Q: The target is 2-amino-4-hydroxy-6-hydroxymethyldihydropteridine pyrophosphokinase from Bacteroidota: MNKIFILLGTNLGERLQQLAKARKKLEQQVGIILQESSIYETAAWGVEDQPAFLNQVILISSPLSAFECLNLTQQIELDLGRIRLKKWGERAIDIDLLYFNDEIINDPNLTIPHPFISERRFTLEPLAEIAPTYIHPVYKKNNVSLLYNCKDELPVKKISNDESYRH

The starting design is a 74-residue minibinder: NELDRLVDYTVTYRLRNQSGGPTTLERTVRVTLAEALREMIQILRPLEERDIDADVTFRVDGEVVDLEAVRRMQ

Modelled complex:
């Protein structure tokens, strides 16, 4: 069984519902969710009408290869975004592979670890929450150390458990 | 034995990022006591080596763990 960290992100529509739908489809098609981070909201700097993103990291146990996971996550993005795209031409949900076991993959269509993990607070905070001791296979630093040294100044706020679960 | 007993293990970090605003991270998992102790040691090592500046609290089944006791387990 492979261990896969996945980042979910959305800023369109019923954001909490979109995250929940993505998690459900991932459990149906990819594997068992072992851990879920809290849901984090980013501030929208510099654009007054841009909606804030919600982000969440999950840990999945799966028998699938990294490329099989990529294909399925892309299908789930299309399925969830296709309903919205008929009117808007935009994606409703982003599903990114962050880590796959301790592997390093450099393929034109898939880079593992995800190239921007160390640069994005909205990725590192949920990662460090659920996997504080996991070591990035390239940088040889754990997620808490990466977060401590992260230079991204975009504010990230954990939303309350009541809001993330009930709403 | 006692090390194989499942416990609720909680870790809480308070990180200082650059100019001193704390970031608080907290998670609880159900693991064996052996796994919890191993993670506690892995977390404390970077703090003792001054790789990161953080305050850390561990709880096992709701009770705060004595950090000096963990340090002695190395």
């Amino acid at each position: 069984m492979n261990k896969i960290f996945i980042l979910l992100g959305t800023n369109l529509g019923e954001r909490l519902q979109q995250l929940a739908k993505a998690r459900k489809k991932l459990e149906q098609q990819v594997g068992i969710i072992l851990q879920e981070s809290s849901i984090y909201e980013t501030a929208a700097w510099g654009v007054e009408d841009q909606p804030a993103f919600l982000n969440q990291v999950i840990l999945i146990s799966s028998p699938l290869s990294a490329f099989e996971c990529l294909n399925l996550t892309q299908q789930i993005e299309l399925d969830l975004g296709r309903i919205r795209l008929k009117k808007w031409g935009e994606r409703a949900i982003d599903i990114d592979l962050l880590y796959f076991n301790d592997e390093i993959i450099n393929d034109p269509n898939l880079t593992i670890p995800h190239p921007f993990i160390s640069e994005r607070r909205f990725t590192l905070e949920p990662l460090a929450e659920i996997a504080p001791t996991y070591i990035h296979p390239v940088y040889k630093k754990n997620n808490v150390s990466l977060l401590y040294n992260c230079k991204d100044e975009l504010p990230v706020k954990k939303i309350s458990n009541d809001e993330s679960y009930r709403h | 034995n006692e090390l194989d007993r499942l416990v609720d293990y909680t870790v809480t970090y308070r990180l200082r990022n650059q100019s001193g605003g704390p970031t608080t991270l907290e998670r609880t998992v159900r693991v064996t006591l052996a796994e919890a102790l191993r993670e506690m040691i892995q977390i404390l090592r970077p703090l003792e080596e001054r790789d990161i500046d953080a305050d850390v609290t561990f709880r096992v089944d709701g009770e705060v763990v004595d950090l000096e006791a963990v340090r002695r387990m190395q």

How does it sit?

A: All structures and binding effects here are computed, not measured in a laboratory. The binder's first strand lays Y13 and L15 against target P132, V144 and L147. Its second strand meets the target helix spanning R121 to I130. Its first helix touches target T133, and the following loop rests on target S145 and Y148.

Q: What about mutating Y to F at position 13 and R to Y at position 27?

A: Y13 touches target P132 and V144, and R27 lies against target E129, I130 and P132. The predicted effect is negative. No reliable pose emerges, and neither mutation can be blamed alone.

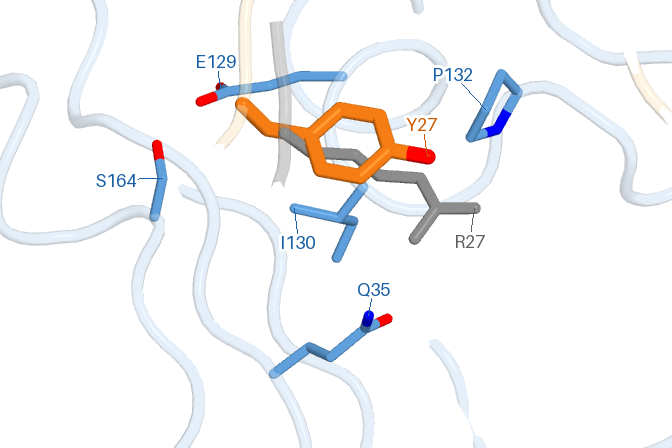
R to Y at position 27, with the old side chain gray, the new orange, and target residues including Q35, E129 and I130 blue. Only one of the repeated predictions is pictured each time, with dashes for its possible hydrogen bonds; the text goes by what most predictions agree on, which may be fewer bonds.

Q: And R to N at position 27 alone?

A: Replacing that second-strand arginine has a positive predicted effect, so this variant becomes the working design. N27 keeps target E129 and I130 and hydrogen-bonds to target Q35, suggesting a short amide suits this spot.

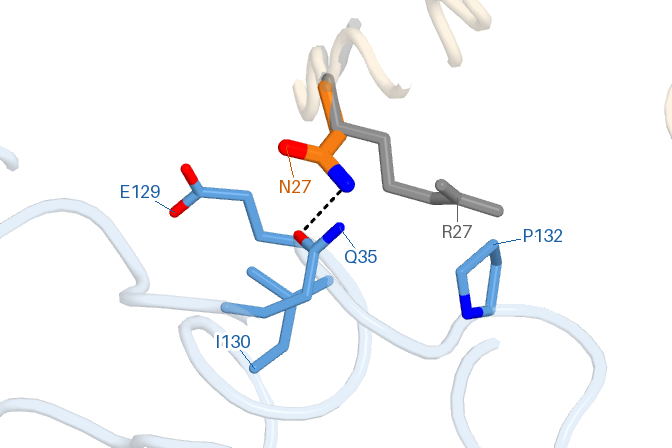
R to N at position 27, near target Q35, E129 and I130.

Q: S to P at position 19, with R to D at position 50?

A: Loop residue S19 grazes target E153, while helical R50 has no steady partner. The predicted effect is strongly positive, and both mutations are kept. P19 rests against target R121 and E153, perhaps stiffening the loop. D50 forms a salt bridge with target K141, which arginine may have repelled, and a hydrogen bond to target S145. Their contributions cannot be separated here.

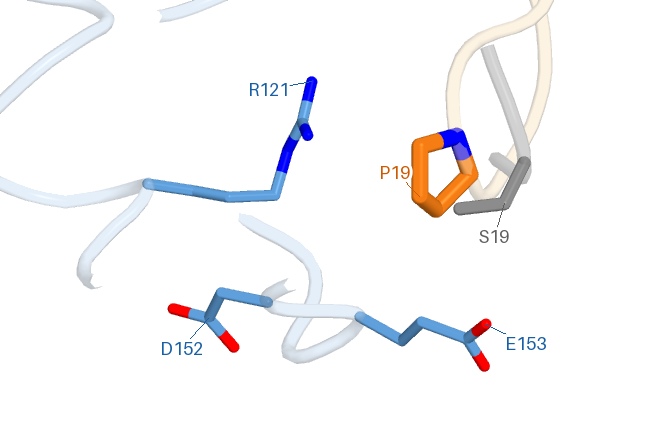
S to P at position 19, near target R121 and E153.

Q: L to E at position 25?

A: L25, on the second strand, now covers target A128 and E129. This variant has a strongly negative predicted effect and no dependable pose. Burying a carboxylate beside a target glutamate is probably costly.

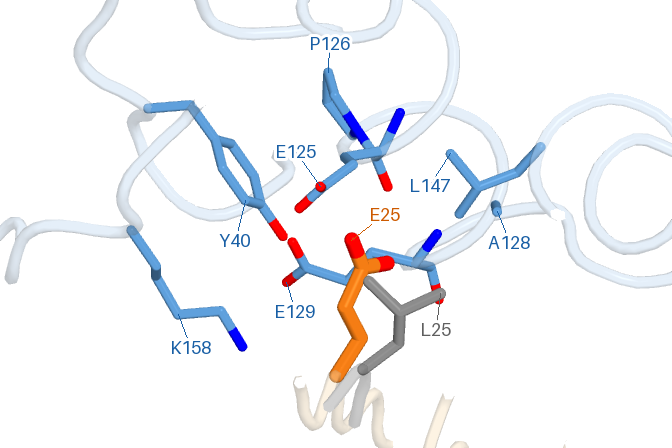
L to E at position 25, overlaid on the earlier pose near target A128 and E129.

Q: E to R at position 26?

A: Neighboring E26 only brushes target E129 and K158. The predicted effect is negative. R26 hardly reaches target E129, and binder N27 loses its bond to target Q35, which may explain the cost.

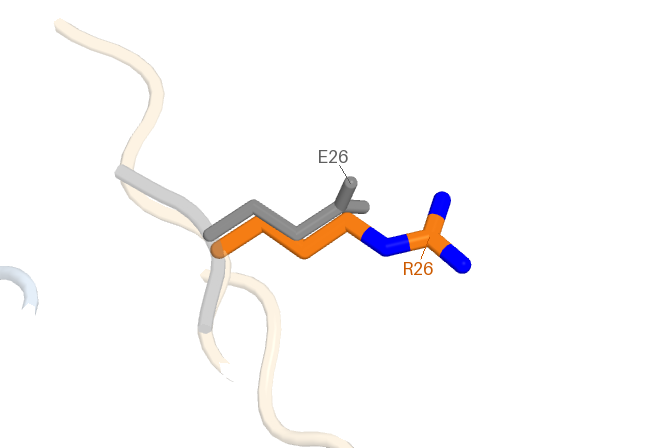
E to R at position 26, with no target residue close enough to draw.

Q: Q to Y at position 18, plus N to M at position 27?

A: Loop residue Q18 hydrogen-bonds to target R121 and the backbone of target Y148, and N27 to target Q35. Together, their replacements have a strongly negative predicted effect. Y18 leans on target Y148 and M27 on target E129 and I130, but those bonds vanish. New ones from binder G20 and T23 apparently fail to compensate.

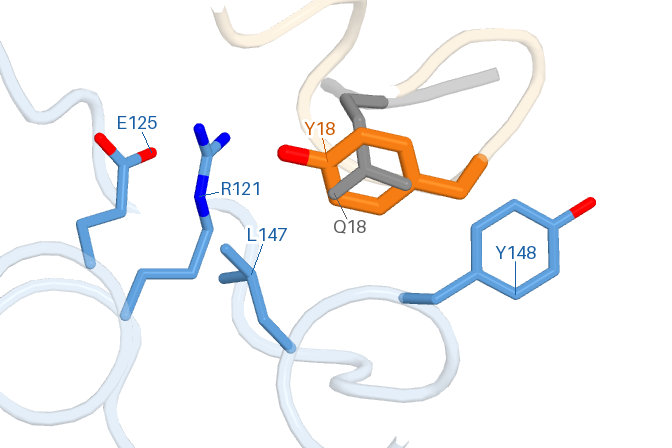
Q to Y at position 18, near target R121 and Y148.

Q: Y to E at position 13?

A: The tyrosine sits against target P132 and V144. The predicted effect is strongly negative, leaving the pose uncertain. A charge probably suits this nonpolar patch poorly.

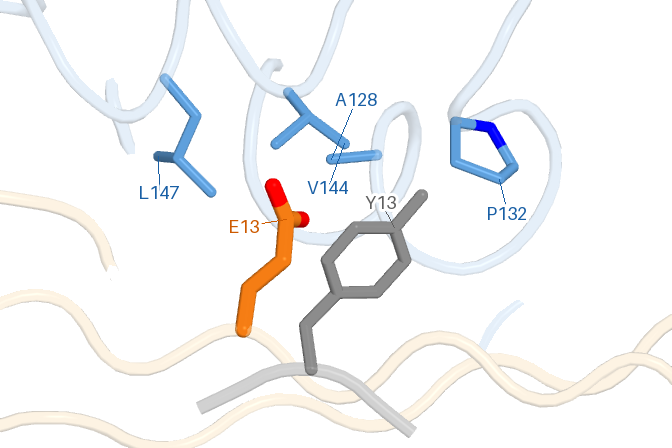
Y to E at position 13, overlaid on the earlier pose near target P132 and V144.

Q: D to H at position 50?

A: D50 engages target K141 and S145. Histidine's predicted effect is negative. It only skims target S145, and losing the salt bridge and hydrogen bond is the likely cause.

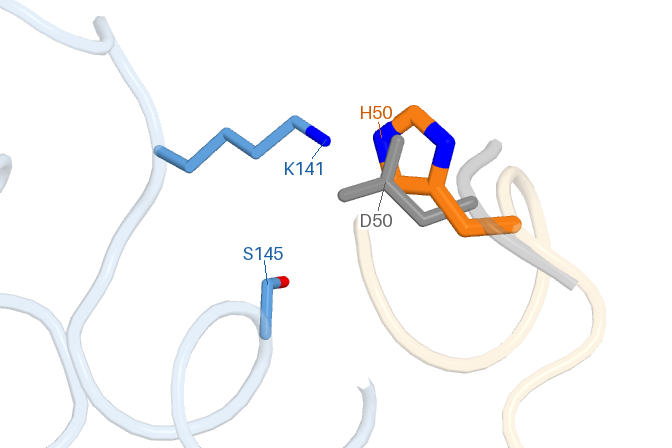
D to H at position 50, near target K141 and S145.

Q: E to N at position 26?

A: E26 has just marginal contact with target E129 and K158. The predicted effect is strongly negative, with no trustworthy pose. Such faint contacts do not explain it.

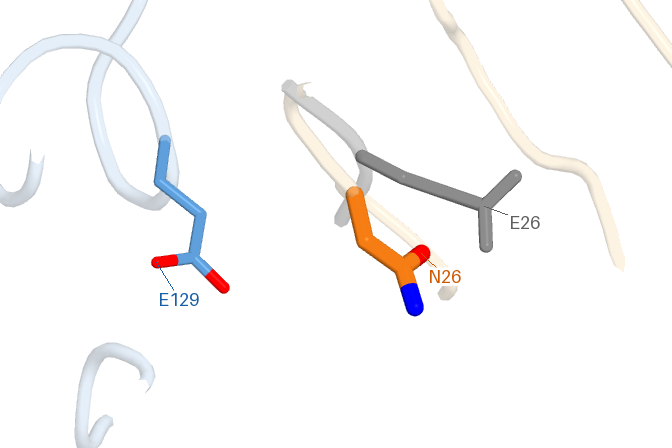
E to N at position 26, near target E129.

Q: L to W at position 47?

A: L47, in the first helix, scarcely reaches target V144. The mutation has a negative predicted effect. W47 makes fuller contact with that valine, so the contacts leave the loss unexplained.

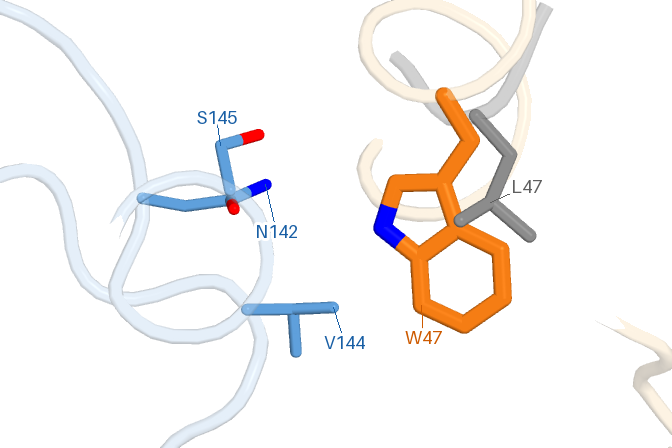
L to W at position 47, near target N142, V144 and S145.

Q: E to D at position 26, with D to M at position 51?

A: E26 grazes target E129 and K158, and loop residue D51 grazes target Y148. For the pair, the predicted effect is strongly negative. Without a reliable pose, the cause stays unclear.

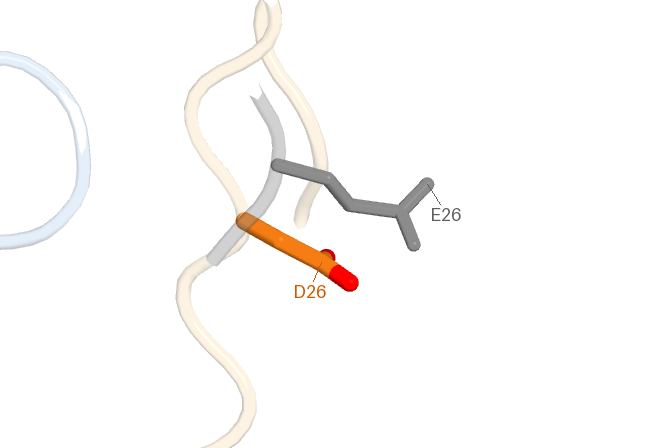
E to D at position 26, overlaid on the earlier pose with no target residue nearby.

Q: P back to S at position 19?

A: P19 contacts target R121 and E153. Reverting has a strongly negative predicted effect, so proline matters in its own right. S19 touches target K151 and bonds through its backbone to target R121, but binder Q18 and N27 lose their bonds to target R121 and Q35. Proline's rigidity plausibly holds the loop in place.

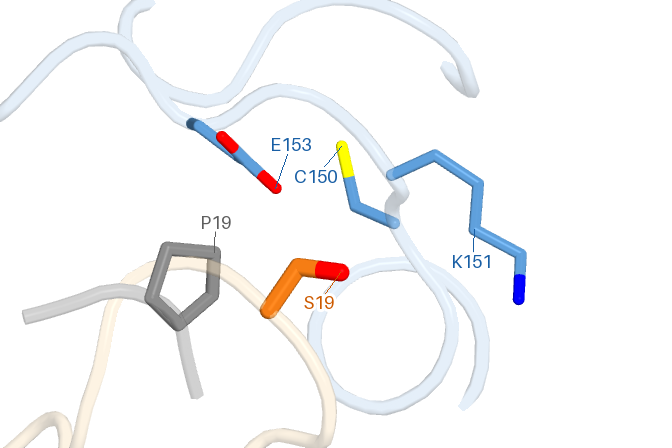
P to S at position 19, with the old binder overlaid on the new pose near target K151 and E153.

Q: L to W at position 15?

A: L15 nestles against target V144 and L147. The predicted effect is strongly negative. W15 additionally reaches target Y148, but binder Q18 loses its bond to target R121 and binder P19 its packing there. The bulky ring may displace the loop.

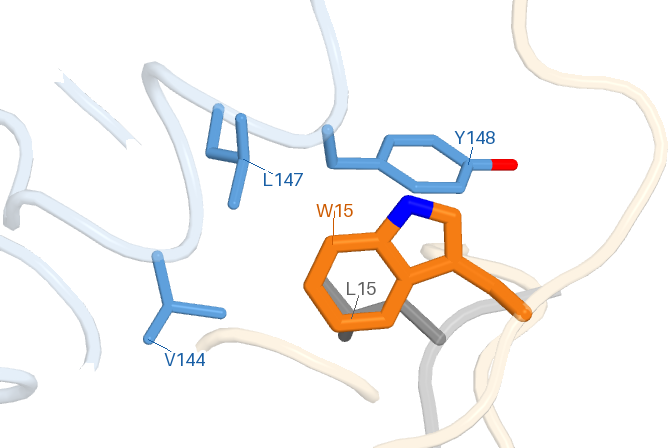
L to W at position 15, near target V144, L147 and Y148.

Q: N to K at position 27?

A: N27 bonds to target Q35 and touches target E129 and I130. Lysine gives a negative predicted effect. It retains only target I130 and forms no salt bridge, so the missing amide bond probably matters.

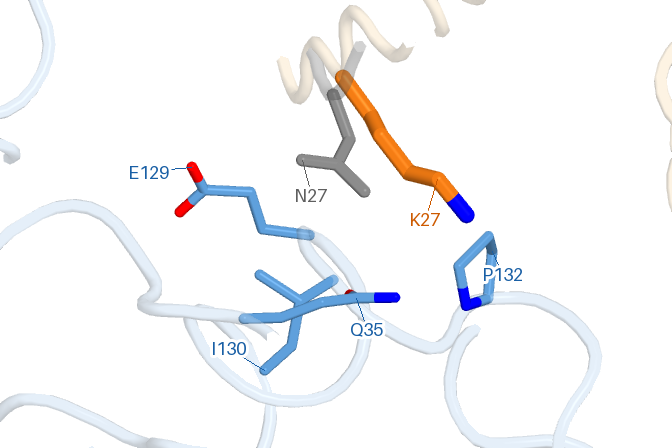
N to K at position 27, near target Q35, E129 and I130.

Q: Y to I at position 13?

A: Y13 covers target P132 and V144. The predicted effect is positive, and I13 joins the working design. It touches only target V144, but binder L25 gains target L147 and binder I43 gains target P132. A smaller, strand-favoring hydrophobic residue may let its neighbors settle closer.

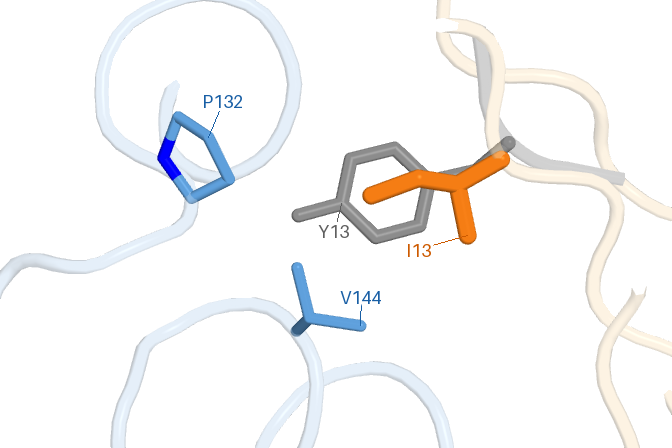
Y to I at position 13, near target P132 and V144.

Q: I to H at position 43?

A: I43, in the first helix, rests on target P132 and T133. Here the predicted effect is negative. H43 keeps both partners, but binder E39 loses its packing against target T133. The polar ring may fit less snugly.

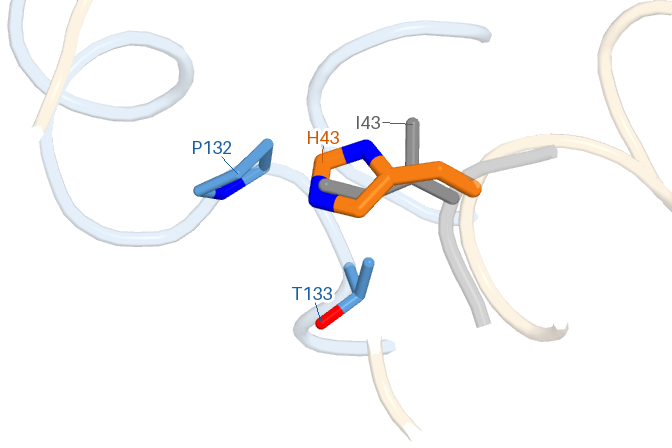
I to H at position 43, near target P132 and T133.

Q: I to L at position 43, with D to F at position 53?

A: I43 touches target P132 and T133, while loop residue D53 lies against target Y148 and bonds to it through the binder backbone. The predicted effect is roughly neutral, and neither mutation is kept. L43 loses target P132. F53 preserves both interactions, probably because neither requires a carboxylate.

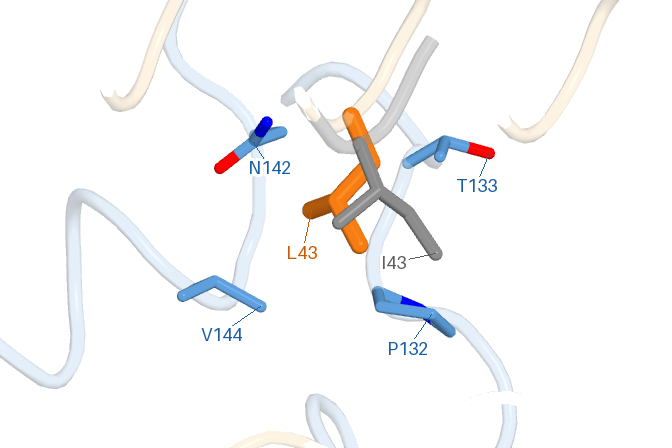
I to L at position 43, near target P132 and T133.

Q: Which design comes out best?

A: The one carrying I13, P19, N27 and D50, with a confidently modelled interface and a strongly positive predicted effect relative to the start: NELDRLVDYTVTIRLRNQPGGPTTLENTVRVTLAEALREMIQILRPLEEDDIDADVTFRVDGEVVDLEAVRRMQ

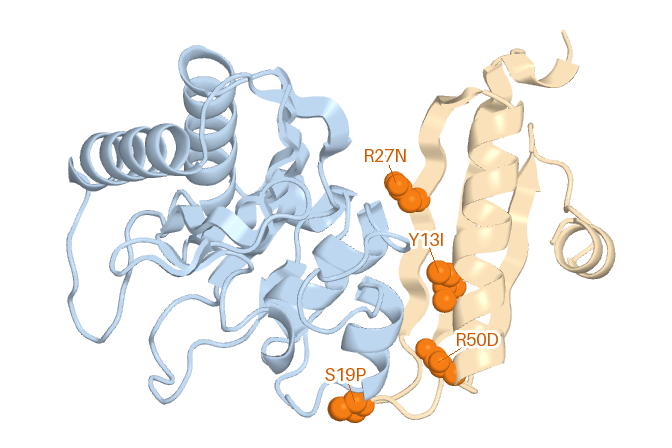
The final complex, with the target pale blue, the binder pale orange and the changed side chains as orange spheres.

Q: What does this target want from a binder?

A: The predictions favor medium-sized aliphatic side chains at binder positions 13, 15, 25 and 43, covering target A128, P132, V144 and L147. Around them, they favor amides at 18 and 27 for target R121 and Q35, a carboxylate at 50 for target K141, and proline at 19, with the loop at 52 and 53 resting on target Y148. They disfavor glutamate at 13 or 25, tryptophan at 15 or 47, histidine at 43 or 50, and lysine at 27. They also favor keeping binder E26, although its contacts do not show why.